# Antibody Fv designs against a Bradyrhizobium DUF6894 family protein

Target, a Bradyrhizobium DUF6894 family protein (possibly one domain of it): MEHAARLGILELMPKYFFHVHSAKPSHDEVGEDLPDDETAWRAATRLVGEVMRDINGKFRPGQDWSLEVTNEARKPIYFITIGSRKLA

Starting Fv, numbered sequentially along each chain: VH: EVQLLESGGGLVQPGGSLRLSCAASGFSLSIYSMSWVRQAPGKGLEWVSAIGRVGGSTYYADSVKGRFTISRDNSKNTLYLQMNSLRAEDTAVYYCVKDPFSVLEDDDDDNGSWGRGTTVTVSS VL: QSVLTQPPSVSEAPGQRVTIACSGSSSNIGAGFVSWYQQLPGKAPTLLIYYDDKRPSGVSDRFSGSKSGTSASLAISGLQSEDEADYYCAAWDSSLSAWVFGGGTKVTVL

Nothing was tested in the laboratory, and all structures and binding effects here are computed predictions.

## Contacts with target I55 and the loop region

The first design carried heavy-chain L104F in CDR-H3, where leucine had rested against target I55. Compared with the reference, initially the starting Fv, it was predicted to preserve affinity. The ring kept I55 and also reached target V51 and D54, suggesting room for a larger hydrophobic group but little benefit from it. The edit was not kept.

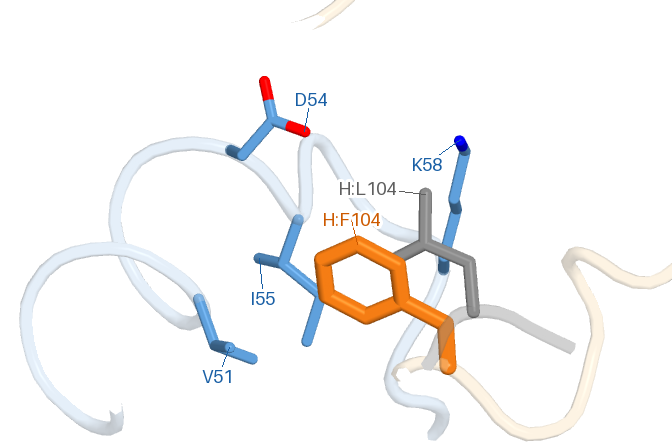
Heavy-chain L104F near target V51, D54 and I55, with the old side chain gray, the new one orange and target residues blue. Only one of the repeated predictions is pictured each time, with dashes for its possible hydrogen bonds; some don't hold up in repeat predictions, and the text doesn't count them.

Light-chain Y51R in CDR-L2 replaced a tyrosine that lay against target H27 and hydrogen-bonded to its backbone. The predicted outcome was a loss against the reference, and the edit was dropped. Arginine only grazed target P25 and H27, probably because its flexible chain was a poor substitute for a flat ring.

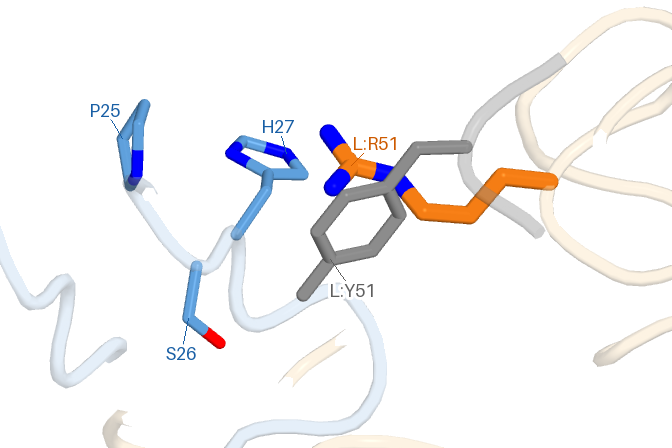
Light-chain Y51R near target P25, S26 and H27.

Heavy-chain Y59L in CDR-H2 removed a tyrosine that contacted target V30 and hydrogen-bonded to K15 and the G31 backbone. Predicted binding held, and the reference stayed. Leucine made only marginal contact with V30, so the tyrosine's hydrogen bonds appeared dispensable, although contacts also shifted elsewhere.

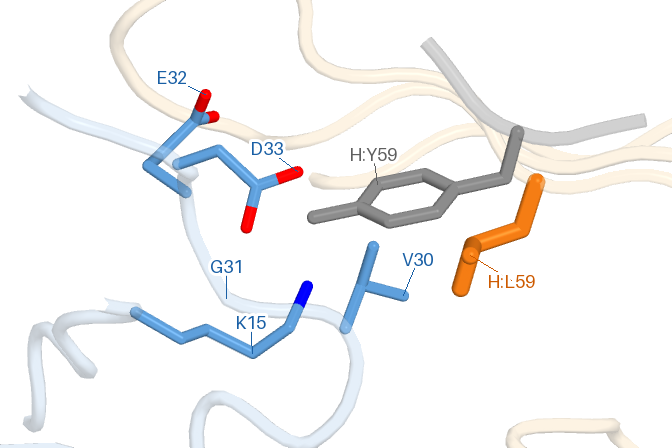
Heavy-chain Y59L near target K15, V30 and G31.

The next design paired heavy-chain R53F in CDR-H2 with light-chain W92Y in CDR-L3. The arginine had touched target D28 and hydrogen-bonded to the F18 backbone and, through its own backbone, to E32; the tryptophan had covered target E29 and V30 and bonded to the E29 backbone. The pair likely made a poorer binder than the reference and was discarded. Phenylalanine met target F18 and L47, while tyrosine retained only V30. Both positions lost their hydrogen bonds, and either could have been responsible.

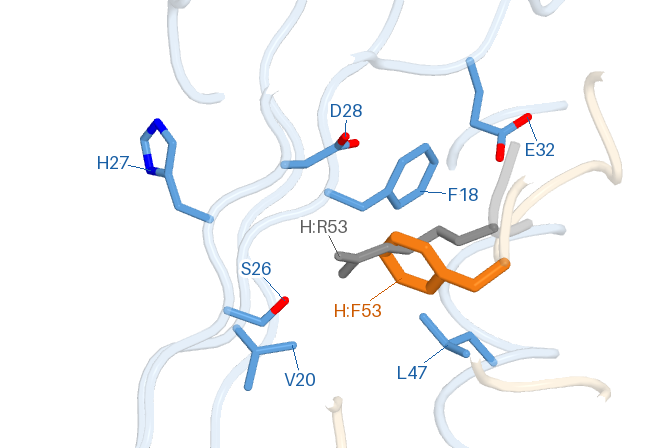
Heavy-chain R53F near target F18, D28, E32 and L47.

Light-chain G32N in CDR-L1 was combined with light-chain Y51F. The glycine had brushed target E29, and the tyrosine had made the H27 contacts described above. The design was predicted to match the reference in affinity and was not adopted. Asparagine contacted E29 and hydrogen-bonded to target R74, while phenylalanine lay along target P25, S26 and H27. Taken with Y51R, this suggested that the ring mattered more than the hydroxyl, though G32N may have masked a cost.

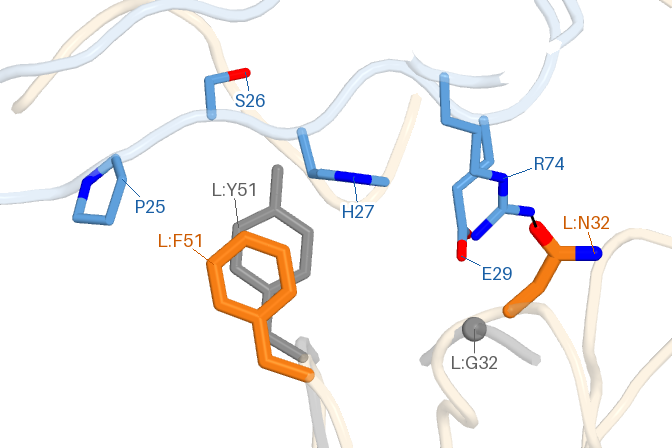
Light-chain G32N and Y51F near target P25, H27, E29 and R74.

## CDR-H3 and other contact loops

Heavy-chain Y59I again removed the tyrosine beside target K15, V30 and G31, this time alongside heavy-chain F101W, at a CDR-H3 residue touching target S26. Against the reference, the computed outcome was a wash, and neither edit was kept. Isoleucine scarcely reached V30; tryptophan contacted target H27 and E29 and formed a backbone-to-backbone hydrogen bond with H27. CDR-H2 lost some bonding to target E32, so gains and losses may have cancelled.

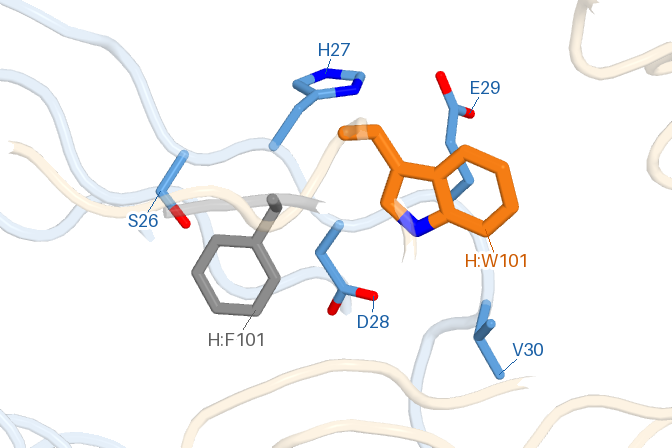
Heavy-chain F101W near target S26, H27 and E29.

Heavy-chain E105N altered a CDR-H3 glutamate that hydrogen-bonded to the target A23 backbone. Modelled binding was about the same, leaving the reference in place. Asparagine lost that bond and only skimmed target K58, implying that neither the bond nor the charge contributed much.

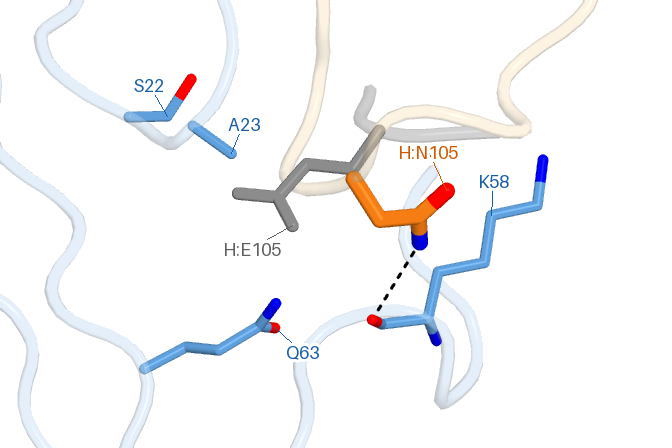
Heavy-chain E105N near target A23 and K58.

Heavy-chain S102A removed the hydroxyl from a CDR-H3 residue whose backbone hydrogen-bonded to target S26. The design was likely on par with the reference and was set aside. Alanine kept the bond, as expected for a contact made by the main chain.

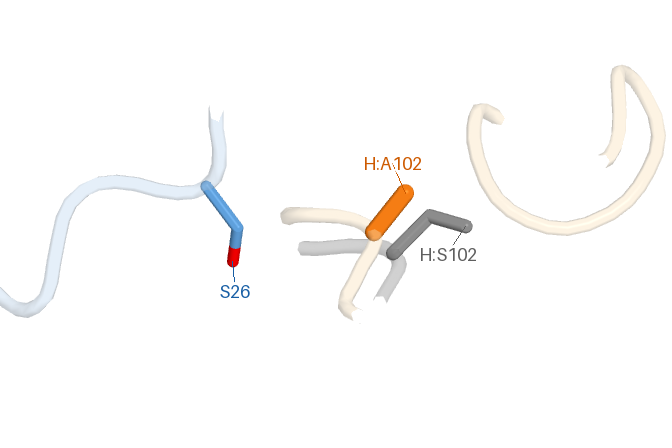
Heavy-chain S102A near target S26.

Heavy-chain S28G, at a CDR-H1 serine lightly touching target E50 and D54, came with light-chain W92L, at the tryptophan over target E29 and V30. Together they were predicted to reduce affinity relative to the reference and were dropped. Glycine remained at the edge of D54, while leucine touched E29 but lost V30 and the hydrogen bond. Loss of the tryptophan was the more plausible cause, but it was not isolated.

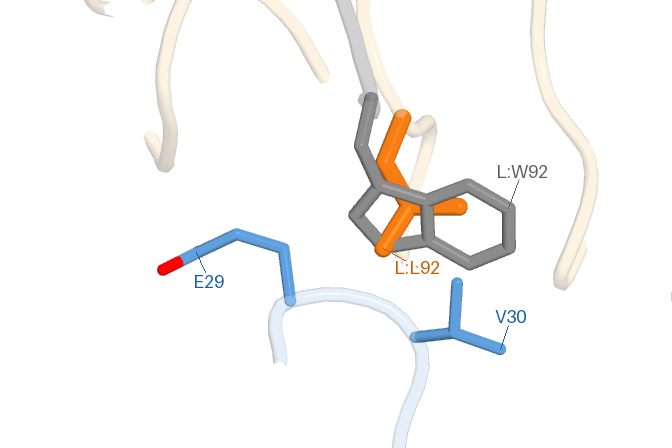
Light-chain W92L near target E29 and V30.

Heavy-chain V103L enlarged a CDR-H3 valine that sat against target V20 and V51. The predicted result was a draw with the reference, which was retained. Leucine kept V51 but lost V20, suggesting that this hydrophobic patch tolerated a different shape without rewarding it.

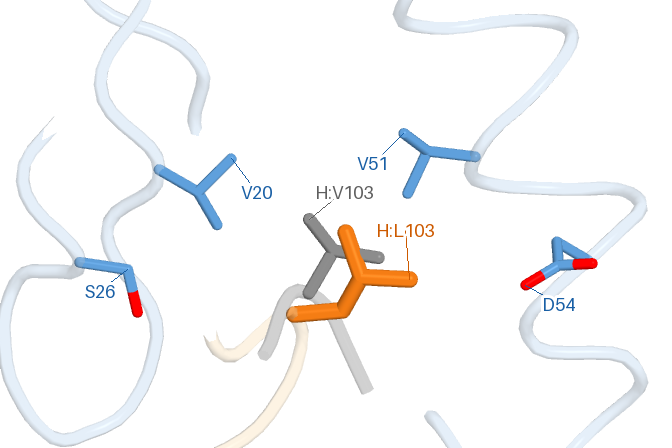
Heavy-chain V103L near target V20 and V51.

## The target stretch from H27 to D33

Heavy-chain Y59D placed an acid where tyrosine had engaged target K15, V30 and G31. Predicted binding worsened, and the edit was rejected. Aspartate made only slight contact with K15 and V30. Since leucine and, in a pair, isoleucine had been tolerated with as little contact, the likely problem was a negative charge near target E32 and D33.

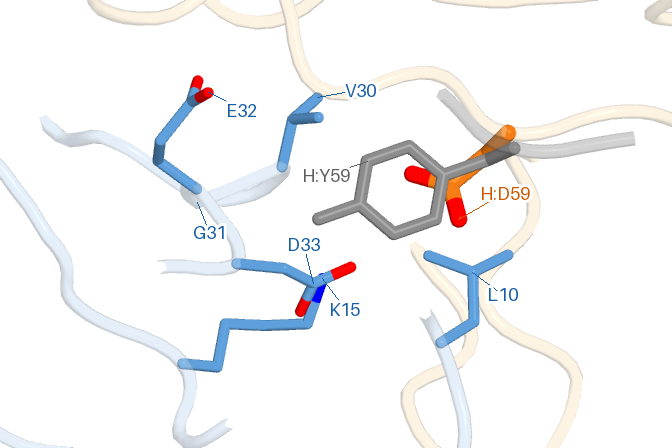
Heavy-chain Y59D near target K15, V30, E32 and D33.

Heavy-chain S57N in CDR-H2 was paired with light-chain W99Y in CDR-L3. The serine had hydrogen-bonded to target E32 and the D33 backbone, and the tryptophan had rested on target V30. This was likely a weaker binder than the reference and was not pursued. Asparagine kept those bonds and added contacts with E32 and D33, and tyrosine still touched V30. Heavy-chain Y59 lost its bond to target G31, but the contacts did not clearly explain the result.

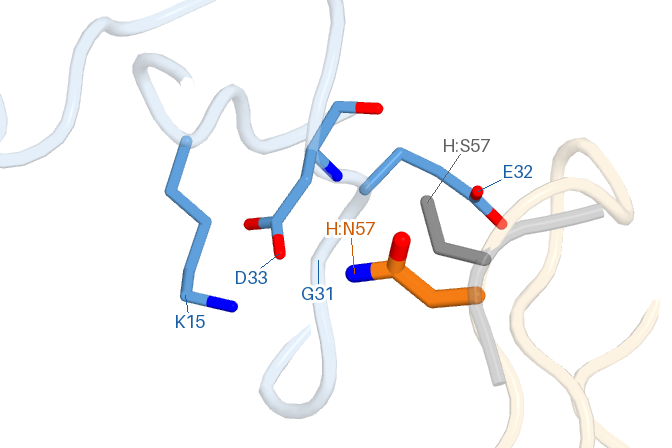
Heavy-chain S57N near target G31, E32 and D33.

Light-chain F33Y added a hydroxyl to a CDR-L1 residue that lay against target H27 and E29 and bonded to E29 through its backbone. It was predicted to maintain the reference's affinity and was not kept. Tyrosine reproduced these contacts, its hydroxyl apparently adding nothing.

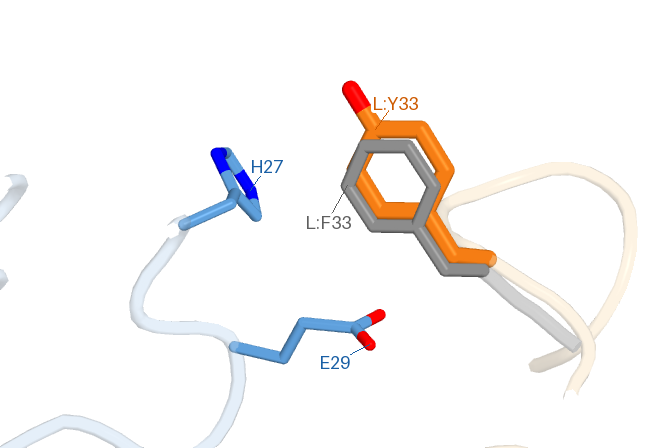
Light-chain F33Y near target H27 and E29.

## Heavy-chain loops and CDR-L3

Heavy-chain F101Q and E105W replaced the residues contacting target S26 and the A23 backbone, respectively. The computed outcome was level with the reference, which stood. Glutamine made a main-chain hydrogen bond with target H27, and tryptophan spread over target I55, K58, F59 and W65. Heavy-chain L104 moved from target I55 to V20, so the new packing may partly have replaced existing contact.

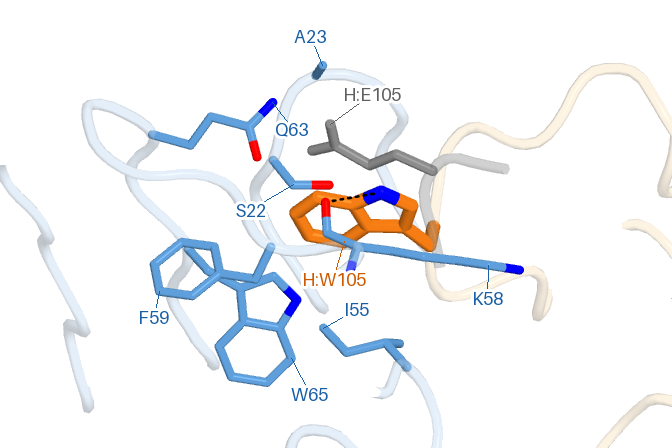
Heavy-chain E105W near target I55, K58, F59 and W65.

Heavy-chain V54P in CDR-H2 was combined with heavy-chain F101Y. The valine had touched target F18, E32 and A43, with a backbone hydrogen bond to E32, and the phenylalanine had touched target S26. Predicted binding improved, and this design became the reference. Proline gave up E32 but nestled against target F18, A43 and L47; tyrosine spanned target S26, H27 and E29 and hydrogen-bonded to E29. Heavy-chain S28 also gained a bond to target D54. Proline may have stiffened the loop against a hydrophobic patch, and the hydroxyl may have anchored CDR-H3, but neither edit was tested alone.

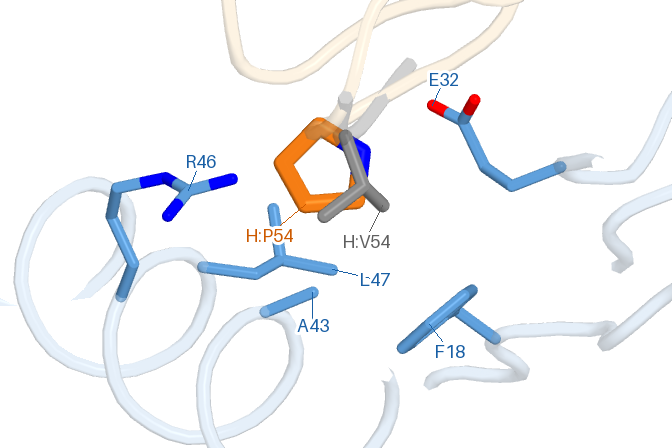
Heavy-chain V54P near target F18, A43 and L47.

Light-chain S94R changed a CDR-L3 serine with no persistent target contact. The design was likely a better binder than the reference and replaced it. The arginine lay against target R74, bringing like charges together. Guanidinium groups can stack, which might have helped, but the contacts offered no firm explanation.

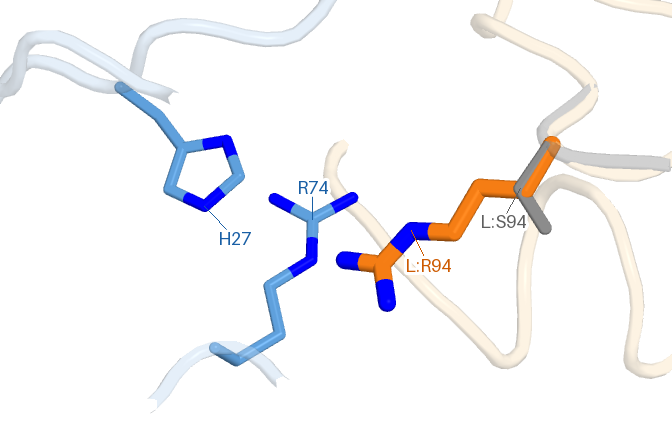
Light-chain S94R near target H27 and R74.

Light-chain S97R altered another CDR-L3 serine that lacked lasting contact. Compared with the new reference, it was predicted to lower affinity and was dropped. The arginine formed a salt bridge with target D33 but sat close to target K15, and heavy-chain Y101 lost its bond to target E29. Repulsion and disturbed contacts elsewhere may have outweighed the bridge.

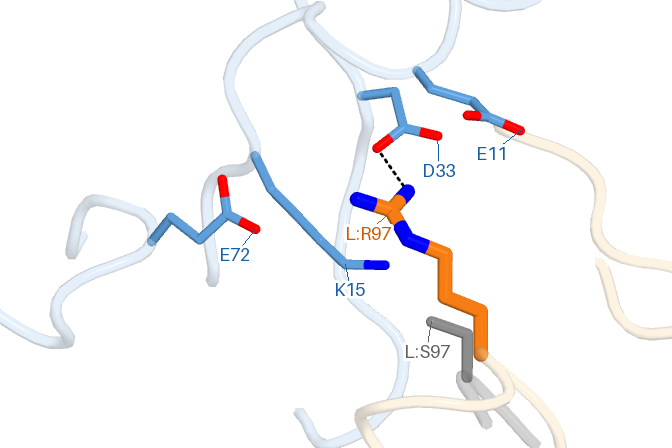
Light-chain S97R near target K15 and D33.

Heavy-chain R53K replaced the arginine, which in this reference bonded to the target F18 backbone and E32 and touched L47. The predicted outcome was a loss, so arginine stayed. Lysine contacted target F18 and D28 and kept the E32 bond, but lost the bond to F18, while heavy-chain Y101 lost its bond to target E29. Consistent with the R53F design, the guanidinium group seemed to supply something that positive charge alone did not.

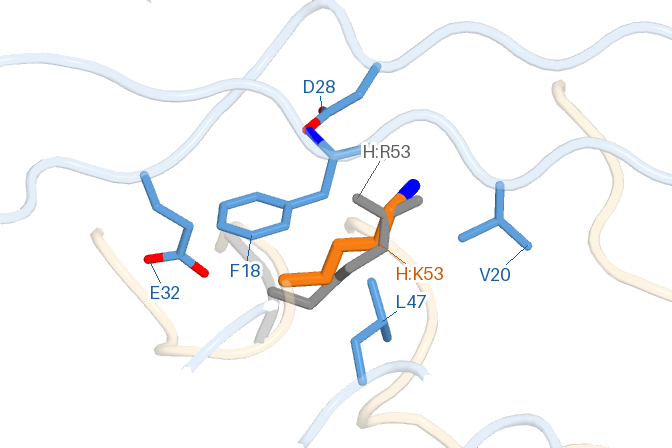
Heavy-chain R53K near target F18, D28, E32 and L47.

## The whole interface

The best design carried heavy-chain V54P and F101Y and light-chain S94R. It was predicted to bind far better than the starting Fv, with a confidently modelled interface.

Final Fv: VH: EVQLLESGGGLVQPGGSLRLSCAASGFSLSIYSMSWVRQAPGKGLEWVSAIGRPGGSTYYADSVKGRFTISRDNSKNTLYLQMNSLRAEDTAVYYCVKDPYSVLEDDDDDNGSWGRGTTVTVSS VL: QSVLTQPPSVSEAPGQRVTIACSGSSSNIGAGFVSWYQQLPGKAPTLLIYYDDKRPSGVSDRFSGSKSGTSASLAISGLQSEDEADYYCAAWDRSLSAWVFGGGTKVTVL

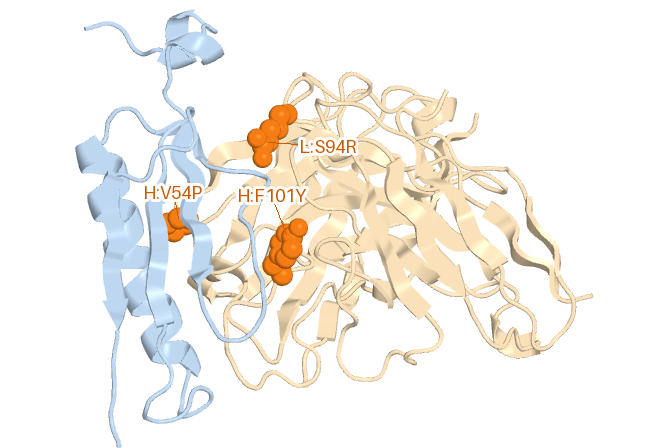
The final complex, with the target pale blue, the Fv pale orange and side chains that differ from the start as orange spheres.

The predictions favored aromatic side chains along target P25 to V30: a ring at light-chain 51, phenylalanine or tyrosine at light-chain 33, and probably tryptophan at light-chain 92. In CDR-H2, they favored arginine at heavy-chain 53 for the target F18 backbone, with main-chain hydrogen bonds from heavy-chain G55 to S57 holding target E32. Heavy-chain P54, against target F18, A43 and L47, and heavy-chain Y101, bonded to target E29, were favored as a pair. Arginine was preferred over serine at light-chain 94.

Hydrophobic residues at heavy-chain 31, 103 and 104 covered the target surface around V51 and I55, but enlarging the latter two brought no predicted gain. Heavy-chain 102 and 105 were permissive. The predictions argued against aspartate at heavy-chain 59, lysine at heavy-chain 53 and arginine at light-chain 51 or 97, and cautioned against combining heavy-chain S57N with light-chain W99Y. An added contact, even a salt bridge, did not by itself mean better predicted binding.